User: The target is the antitoxin Xre from Yersinia enterocolitica. Where does this nanobody sit on it?

Target: MRAYHPTPATKTRALWREIGLPASRGTVLVDSIKMGFSVDVIDSIHLWASIPKAEILRATGIPSRSLTRRRTHDGRFTPEESERIARFVRVMDAAVDLFGGDKGKAITWMSTPIKGLGHRSPDSLLETETGALEVCDLIGRLEHGVFS

Starting nanobody: QVQLVESGGALVQPGGSLRLSCAASGFTDGSPFVSWYRQAPGKEREWVAAILWSSGRTSYEDSVKGRFTISRDDARNTVYLQMNSLKPEDTAVYYCARLQQTEEGHTRYWGQGTQVTVSS

Folding the sequences together gives this model.
Amino acid sequence: MRAYHPTPATKTRALWREIGLPASRGTVLVDSIKMGFSVDVIDSIHLWASIPKAEILRATGIPSRSLTRRRTHDGRFTPEESERIARFVRVMDAAVDLFGGDKGKAITWMSTPIKGLGHRSPDSLLETETGALEVCDLIGRLEHGVFS
Amino acid sequence: QVQLVESGGALVQPGGSLRLSCAASGFTDGSPFVSWYRQAPGKEREWVAAILWSSGRTSYEDSVKGRFTISRDDARNTVYLQMNSLKPEDTAVYYCARLQQTEEGHTRYWGQGTQVTVSS
Repeated sequence: MRAYHPTPATKTRALWREIGLPASRGTVLVDSIKMGFSVDVIDSIHLWASIPKAEILRATGIPSRSLTRRRTHDGRFTPEESERIARFVRVMDAAVDLFGGDKGKAITWMSTPIKGLGHRSPDSLLETETGALEVCDLIGRLEHGVFS
Repeated sequence: QVQLVESGGALVQPGGSLRLSCAASGFTDGSPFVSWYRQAPGKEREWVAAILWSSGRTSYEDSVKGRFTISRDDARNTVYLQMNSLKPEDTAVYYCARLQQTEEGHTRYWGQGTQVTVSS
């Protein structure tokens, strides 16, 4: 356990801070979701992860024309859309942890068809809460030593 | 007091170069994401370029790719936009924008703008 470095409950995880989100959990995140995330968050995820913006929008169920319109009008995502973005980031963060902080491996894994997911990629399952739960459950199983 | 100050806007000839600066003060934690926007007279504001502070990775609007370069200076807490091969279509007021955590959640802050005019 000496190699394990637990994250304090109130500390914002580095990924969330790097993409401009105020917190990874807690009432600060809840309030930010209620206000709606800035449209810039999609761009920061794109730059952090090197994933095309269109792929991020598809994974979060947000039409690409909605992004263009909102950028022009200094807009924010709806609370529902912001929740889907937060869910995407949370799964991505968990995948990075799964690979020991290796962002490249985590992002590749997110886009790779996985046998345990019926040959679907993790990022194809994140439009729904049920799909995201399946990905989170898989990550949990891999963390318990099934993965070597 | 959070403040963004753009500078460097000027009148230049087509084909010329100009470097804009966006200096930030009053931010208590590192700004993760900084972007440039521009607004030509009678047109809507459009996104131009962005940089992720932690990695230095950048993204550009298609019409400026290869001509504009966004960069950062950690020591001065400043972001630059180097604009080369300027065209009349680049004439606009240029704004920097910075995403920051505040007591109100996360908020996009804007500078006052700096005028760039590309004309013979």

Expert: It covers the target's helical stretch from D40 to W48 and nearby loops around G20, S38 and R76. Numbering is sequential along each chain, with no antibody scheme. All structures and binding outcomes here are computed predictions, not measurements.

User: Binder H106 touches target F37, S38 and R76. Would H106Q count as affinity-maturing?

Expert: No, it probably erodes predicted affinity, so the start remains the working design. Glutamine hydrogen-bonds to target G20, S38 and R76 but loses F37. A ring may fit better here.

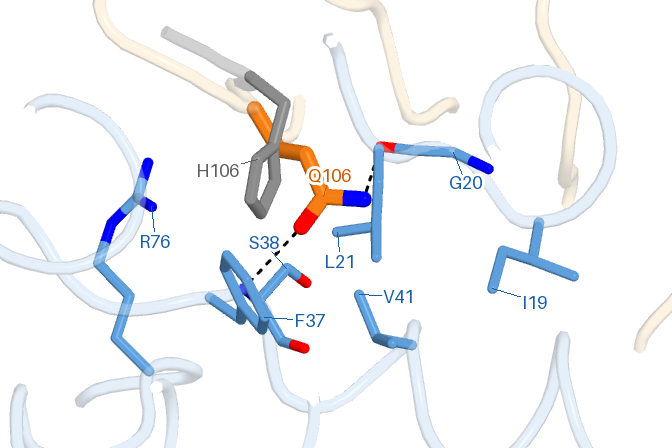
H106Q near target G20, F37, S38 and R76, with the old side chain gray, the new orange and target residues blue. Here and below, any dashes link polar atoms that lie close in one sampled model; the text counts only contacts that most of the models share.

User: Binder P32 touches target E18 and G20, and binder S59 touches target L47. With H106 also replaced, would P32R/S59Q/H106V beat the working design?

Expert: It is predicted to fall far short. No reliable binding arrangement emerges, so contacts cannot explain why.

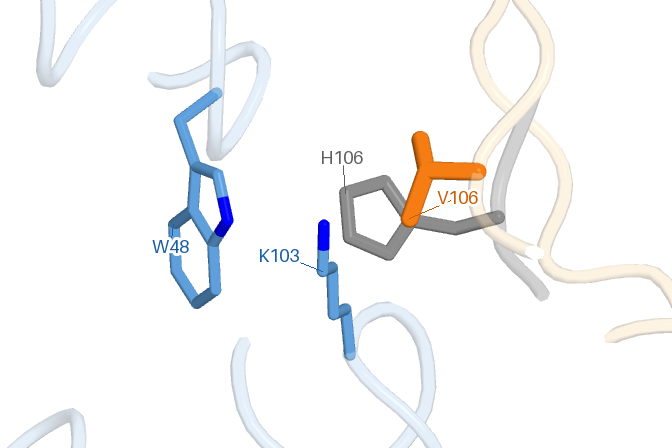
H106V near target W48 and K103, with the old binder overlaid on the new pose.

User: Binder F33 lies against target D40, D43, S44 and L47, while binder G105 has no stable partner. Is it true that P32V/F33L/G105I would impair recognition?

Expert: No, predicted recognition improves greatly, and this becomes the working design. V32 meets target I19 and G20, L33 keeps the old partners except L47, and I105 grazes target R76. Branched hydrophobic side chains may fit this surface better, but no mutation earns individual credit.

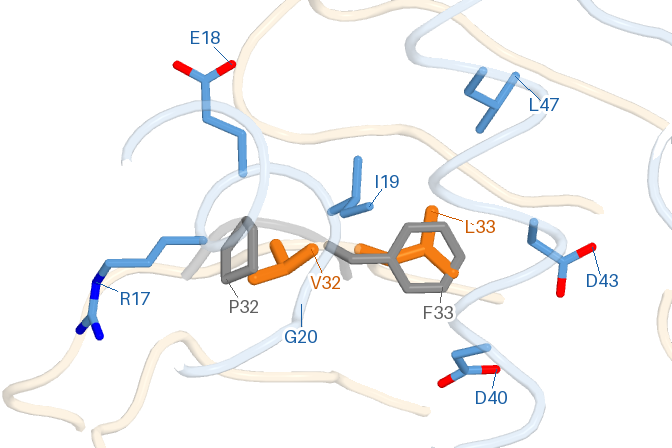
P32V and F33L beside target I19, G20, D40 and D43.

User: Binder A50 grazes target L47, L99 rests on target D40, and Q101 brushes target R17 and E18. Does A50F/L99H/Q101K give better affinity?

Expert: No, predicted affinity is far poorer. The nanobody cannot be placed with confidence, leaving the cause unclear.

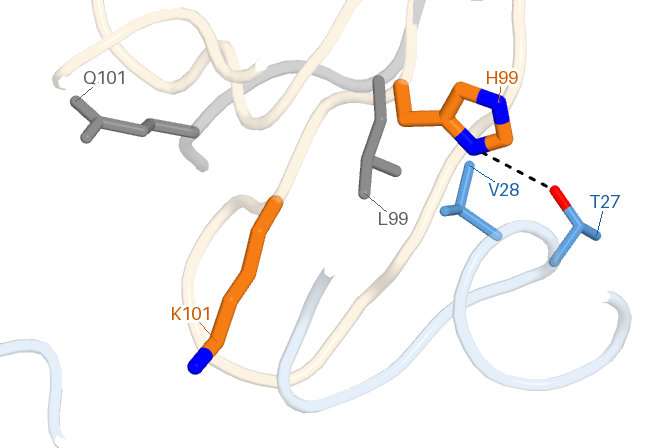
L99H and Q101K near target T27 and V28, with the old binder overlaid on the new pose.

User: Binder S55 makes no lasting contact. Would S55N hurt how the nanobody sticks?

Expert: No, it is predicted to help, and it joins the working design. Asparagine hydrogen-bonds to the backbone of target L47, and binder S59 gains a hydrogen bond to target K53. The amide plausibly spans a gap too wide for serine.

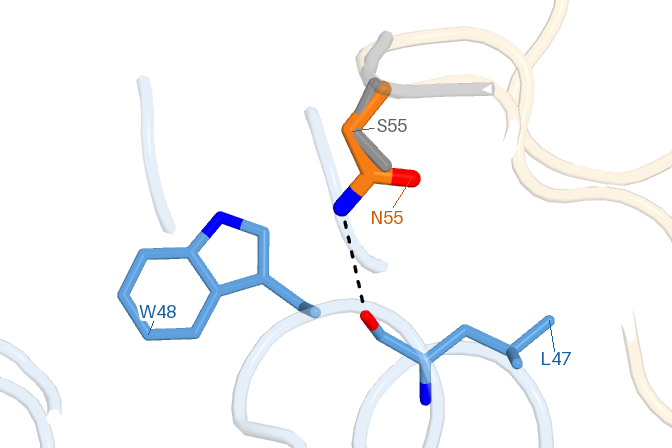
S55N beside target L47 and W48.

User: Binder Q101 now touches target R17, E103 grazes target P22 and V28, and H106 lies along target G20 to P22. Would Q101F/E103I/H106F mature affinity?

Expert: No, predicted affinity stays flat, so these are left out. F101 and I103 find no stable partners. F106 covers target R17 and G20 to P22 without histidine's hydrogen bond to G20, so packing may offset that loss.

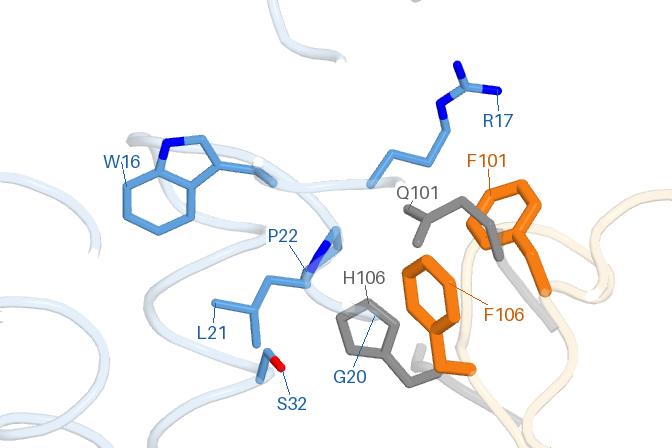
H106F and Q101F with target R17, G20, L21 and P22.

User: Binder L99 skims target G20, S38 and D40, T102 skims target P22, and H106 hydrogen-bonds to target G20. If built, would L99W/T102E/H106Q beat the working design?

Expert: It is expected to fall short. W99 spreads over target I19, G20, S38, D40 and V41, E102 has no steady partner, and Q106 loses target L21 and P22 while reaching R76. Binder V32 also loses target I19. Tryptophan may crowd its neighbours, though the effects cannot be separated.

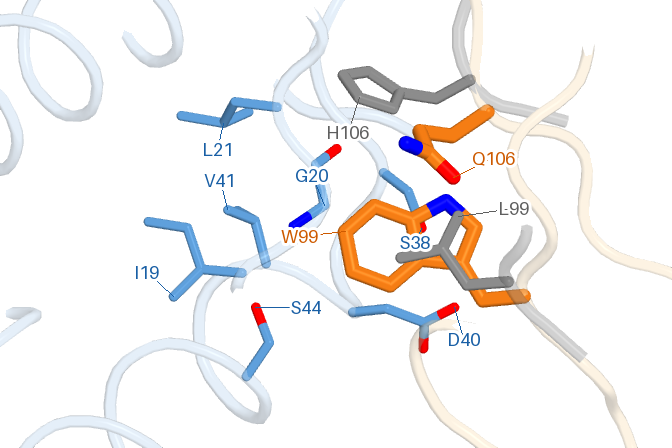
H106Q and L99W near target I19, G20, S38 and D40.

User: Binder V32 touches target I19 and G20, L52 nestles against target S44, L47 and W48, and S59 bonds to target K53. V32W/L52Y/S59V would impair recognition: true?

Expert: True, predicted recognition suffers badly, with no dependable complex. The larger aromatics might not fit, but there are no contacts to confirm that.

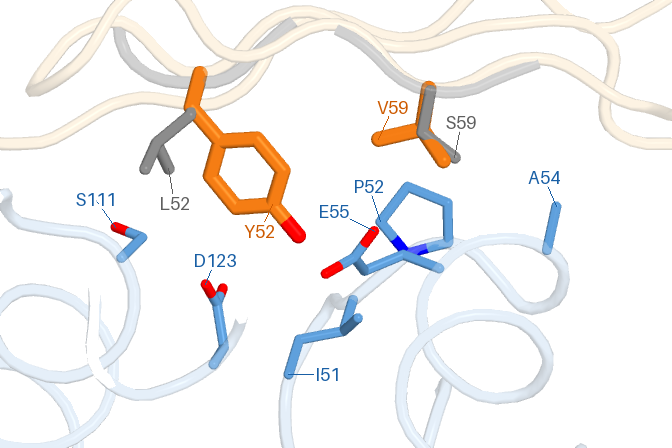
L52Y and S59V near target I51, P52 and E55, with the old binder overlaid on the new pose.

User: Binder R108 forms a salt bridge with target D40, while V32 and Q101 touch the target between R17 and G20. Does V32T/Q101W/R108L improve affinity?

Expert: No, computed affinity is much poorer, and the placement is uncertain. Losing the charge pair could matter, but so could either other mutation.

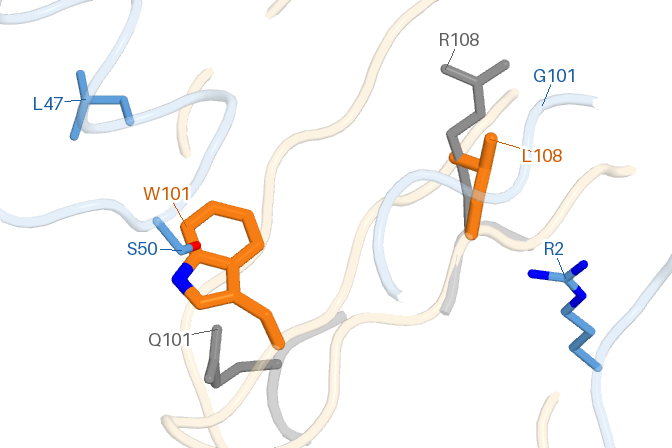
R108L and Q101W near target R2, L47 and S50, with the old binder overlaid on the new pose.

User: Binder T102 only brushes target P22. Would T102M hurt binding?

Expert: No real effect is predicted, and threonine stays. Methionine makes no lasting contact, suggesting this side chain contributes little.

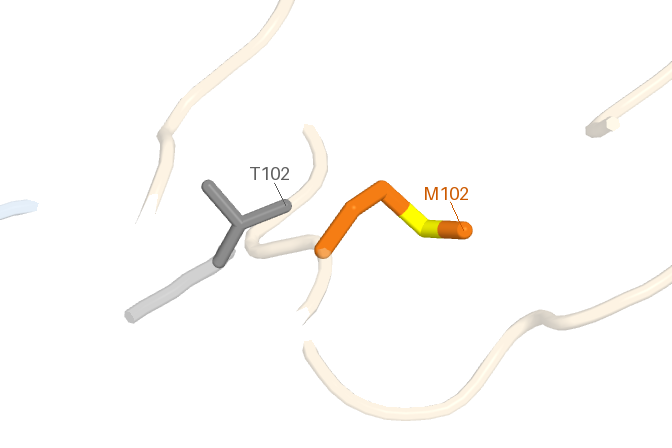
T102M, with the old binder overlaid on the new pose and no target residue close enough to draw.

User: Binder A50 grazes target L47, S54 touches target E18, and R57 hydrogen-bonds to target S50 and the L47 backbone. Would an A50L/S54Y/R57V variant outdo the working design?

Expert: It is predicted to fall far behind, with no convincing docked structure. Valine cannot make arginine's side-chain hydrogen bonds, though added bulk at the other positions could also be responsible.

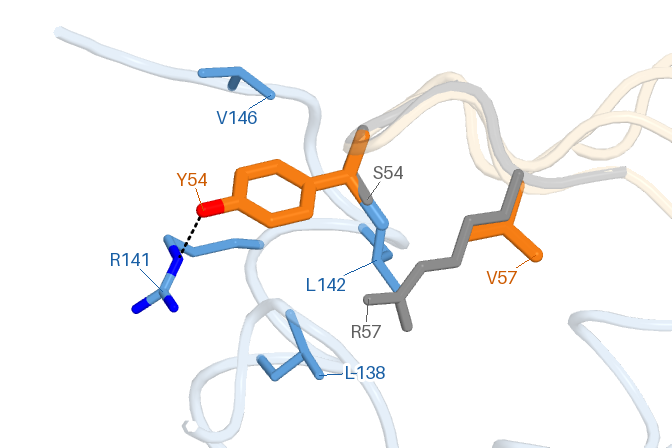
S54Y and R57V near target L138, R141 and L142, with the old binder overlaid on the new pose.

User: Binder Q101 rests against target R17. Is it true that Q101L would impair recognition?

Expert: No, modelled recognition improves, and the working design takes it. Leucine keeps target R17 and adds G20, L21 and P22. This largely nonpolar loop probably suits a hydrocarbon side chain better than an amide.

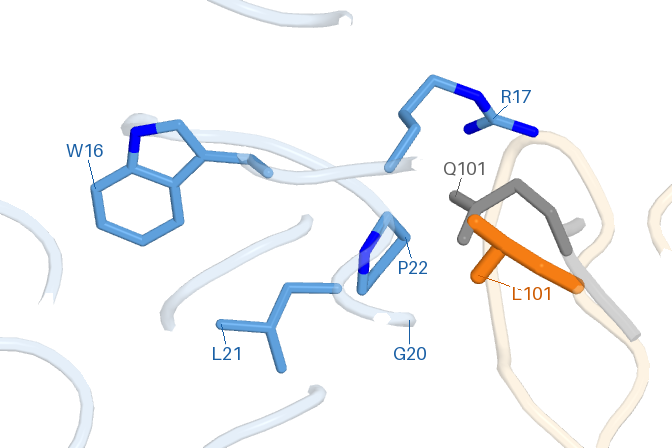
Q101L beside target R17, G20, L21 and P22.

User: Binder L99 leans on target D40. Does L99K give better affinity?

Expert: No, predicted affinity is poorer. Lysine gains a salt bridge with target D40 and a hydrogen bond to S38, but binder L33, W47 and N55 lose target D43, R71 and L47, respectively. The new charge pair may not repay that disruption and the cost of pulling lysine out of water.

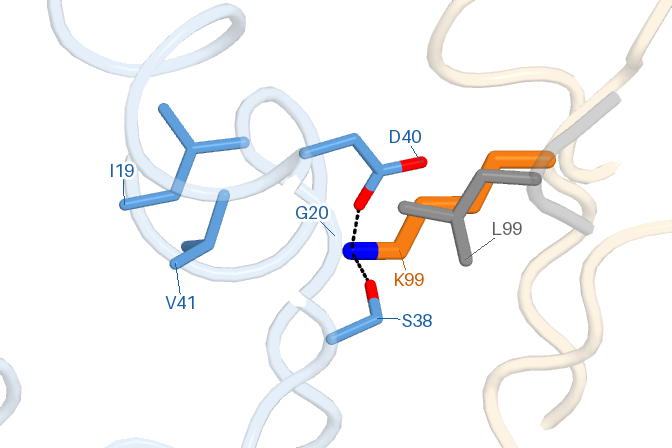
L99K near target G20, S38 and D40.

User: Binder L101 covers target R17 and G20 to P22. Would L101Y weaken the hold?

Expert: Yes, it is predicted to hurt. Tyrosine keeps target R17 and P22 but loses G20 and L21, perhaps because its rigid ring follows the loop less closely.

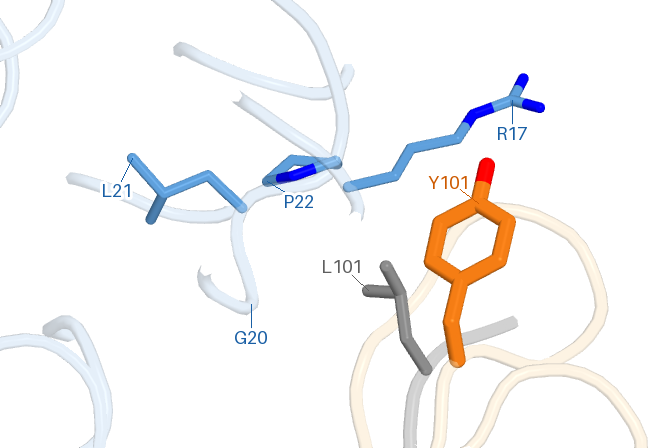
L101Y beside target R17, G20, L21 and P22.

User: Which design is best overall?

Expert: P32V/F33L/S55N/Q101L/G105I, which has a confidently modelled interface and is predicted to bind far better than the start.

Final nanobody: QVQLVESGGALVQPGGSLRLSCAASGFTDGSVLVSWYRQAPGKEREWVAAILWSNGRTSYEDSVKGRFTISRDDARNTVYLQMNSLKPEDTAVYYCARLQLTEEIHTRYWGQGTQVTVSS

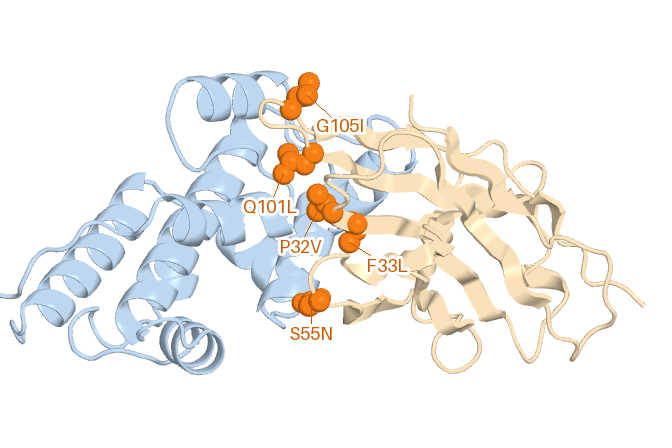
The final complex, with the target pale blue, the binder pale orange and side chains that differ from the start as orange spheres.

User: What does this target want from a binder?

Expert: The predictions favor medium-sized aliphatic side chains: leucine at binder 101 against the target's G20 to P22 loop and, as a group, binder V32, L33 and I105. Around target L47, they favor asparagine at binder 55 for a hydrogen bond to the backbone, alongside the retained binder L52 and R57. Binder L99 and R108 meet target D40 with packing and charge, and histidine at binder 106 is probably preferable to glutamine.

They argue against lysine at binder 99 and tyrosine at 101. Combinations that add bulk at binder 32, 50, 52 or 99, or remove R57 or R108, also tend to fare poorly, although no single mutation in them can be blamed.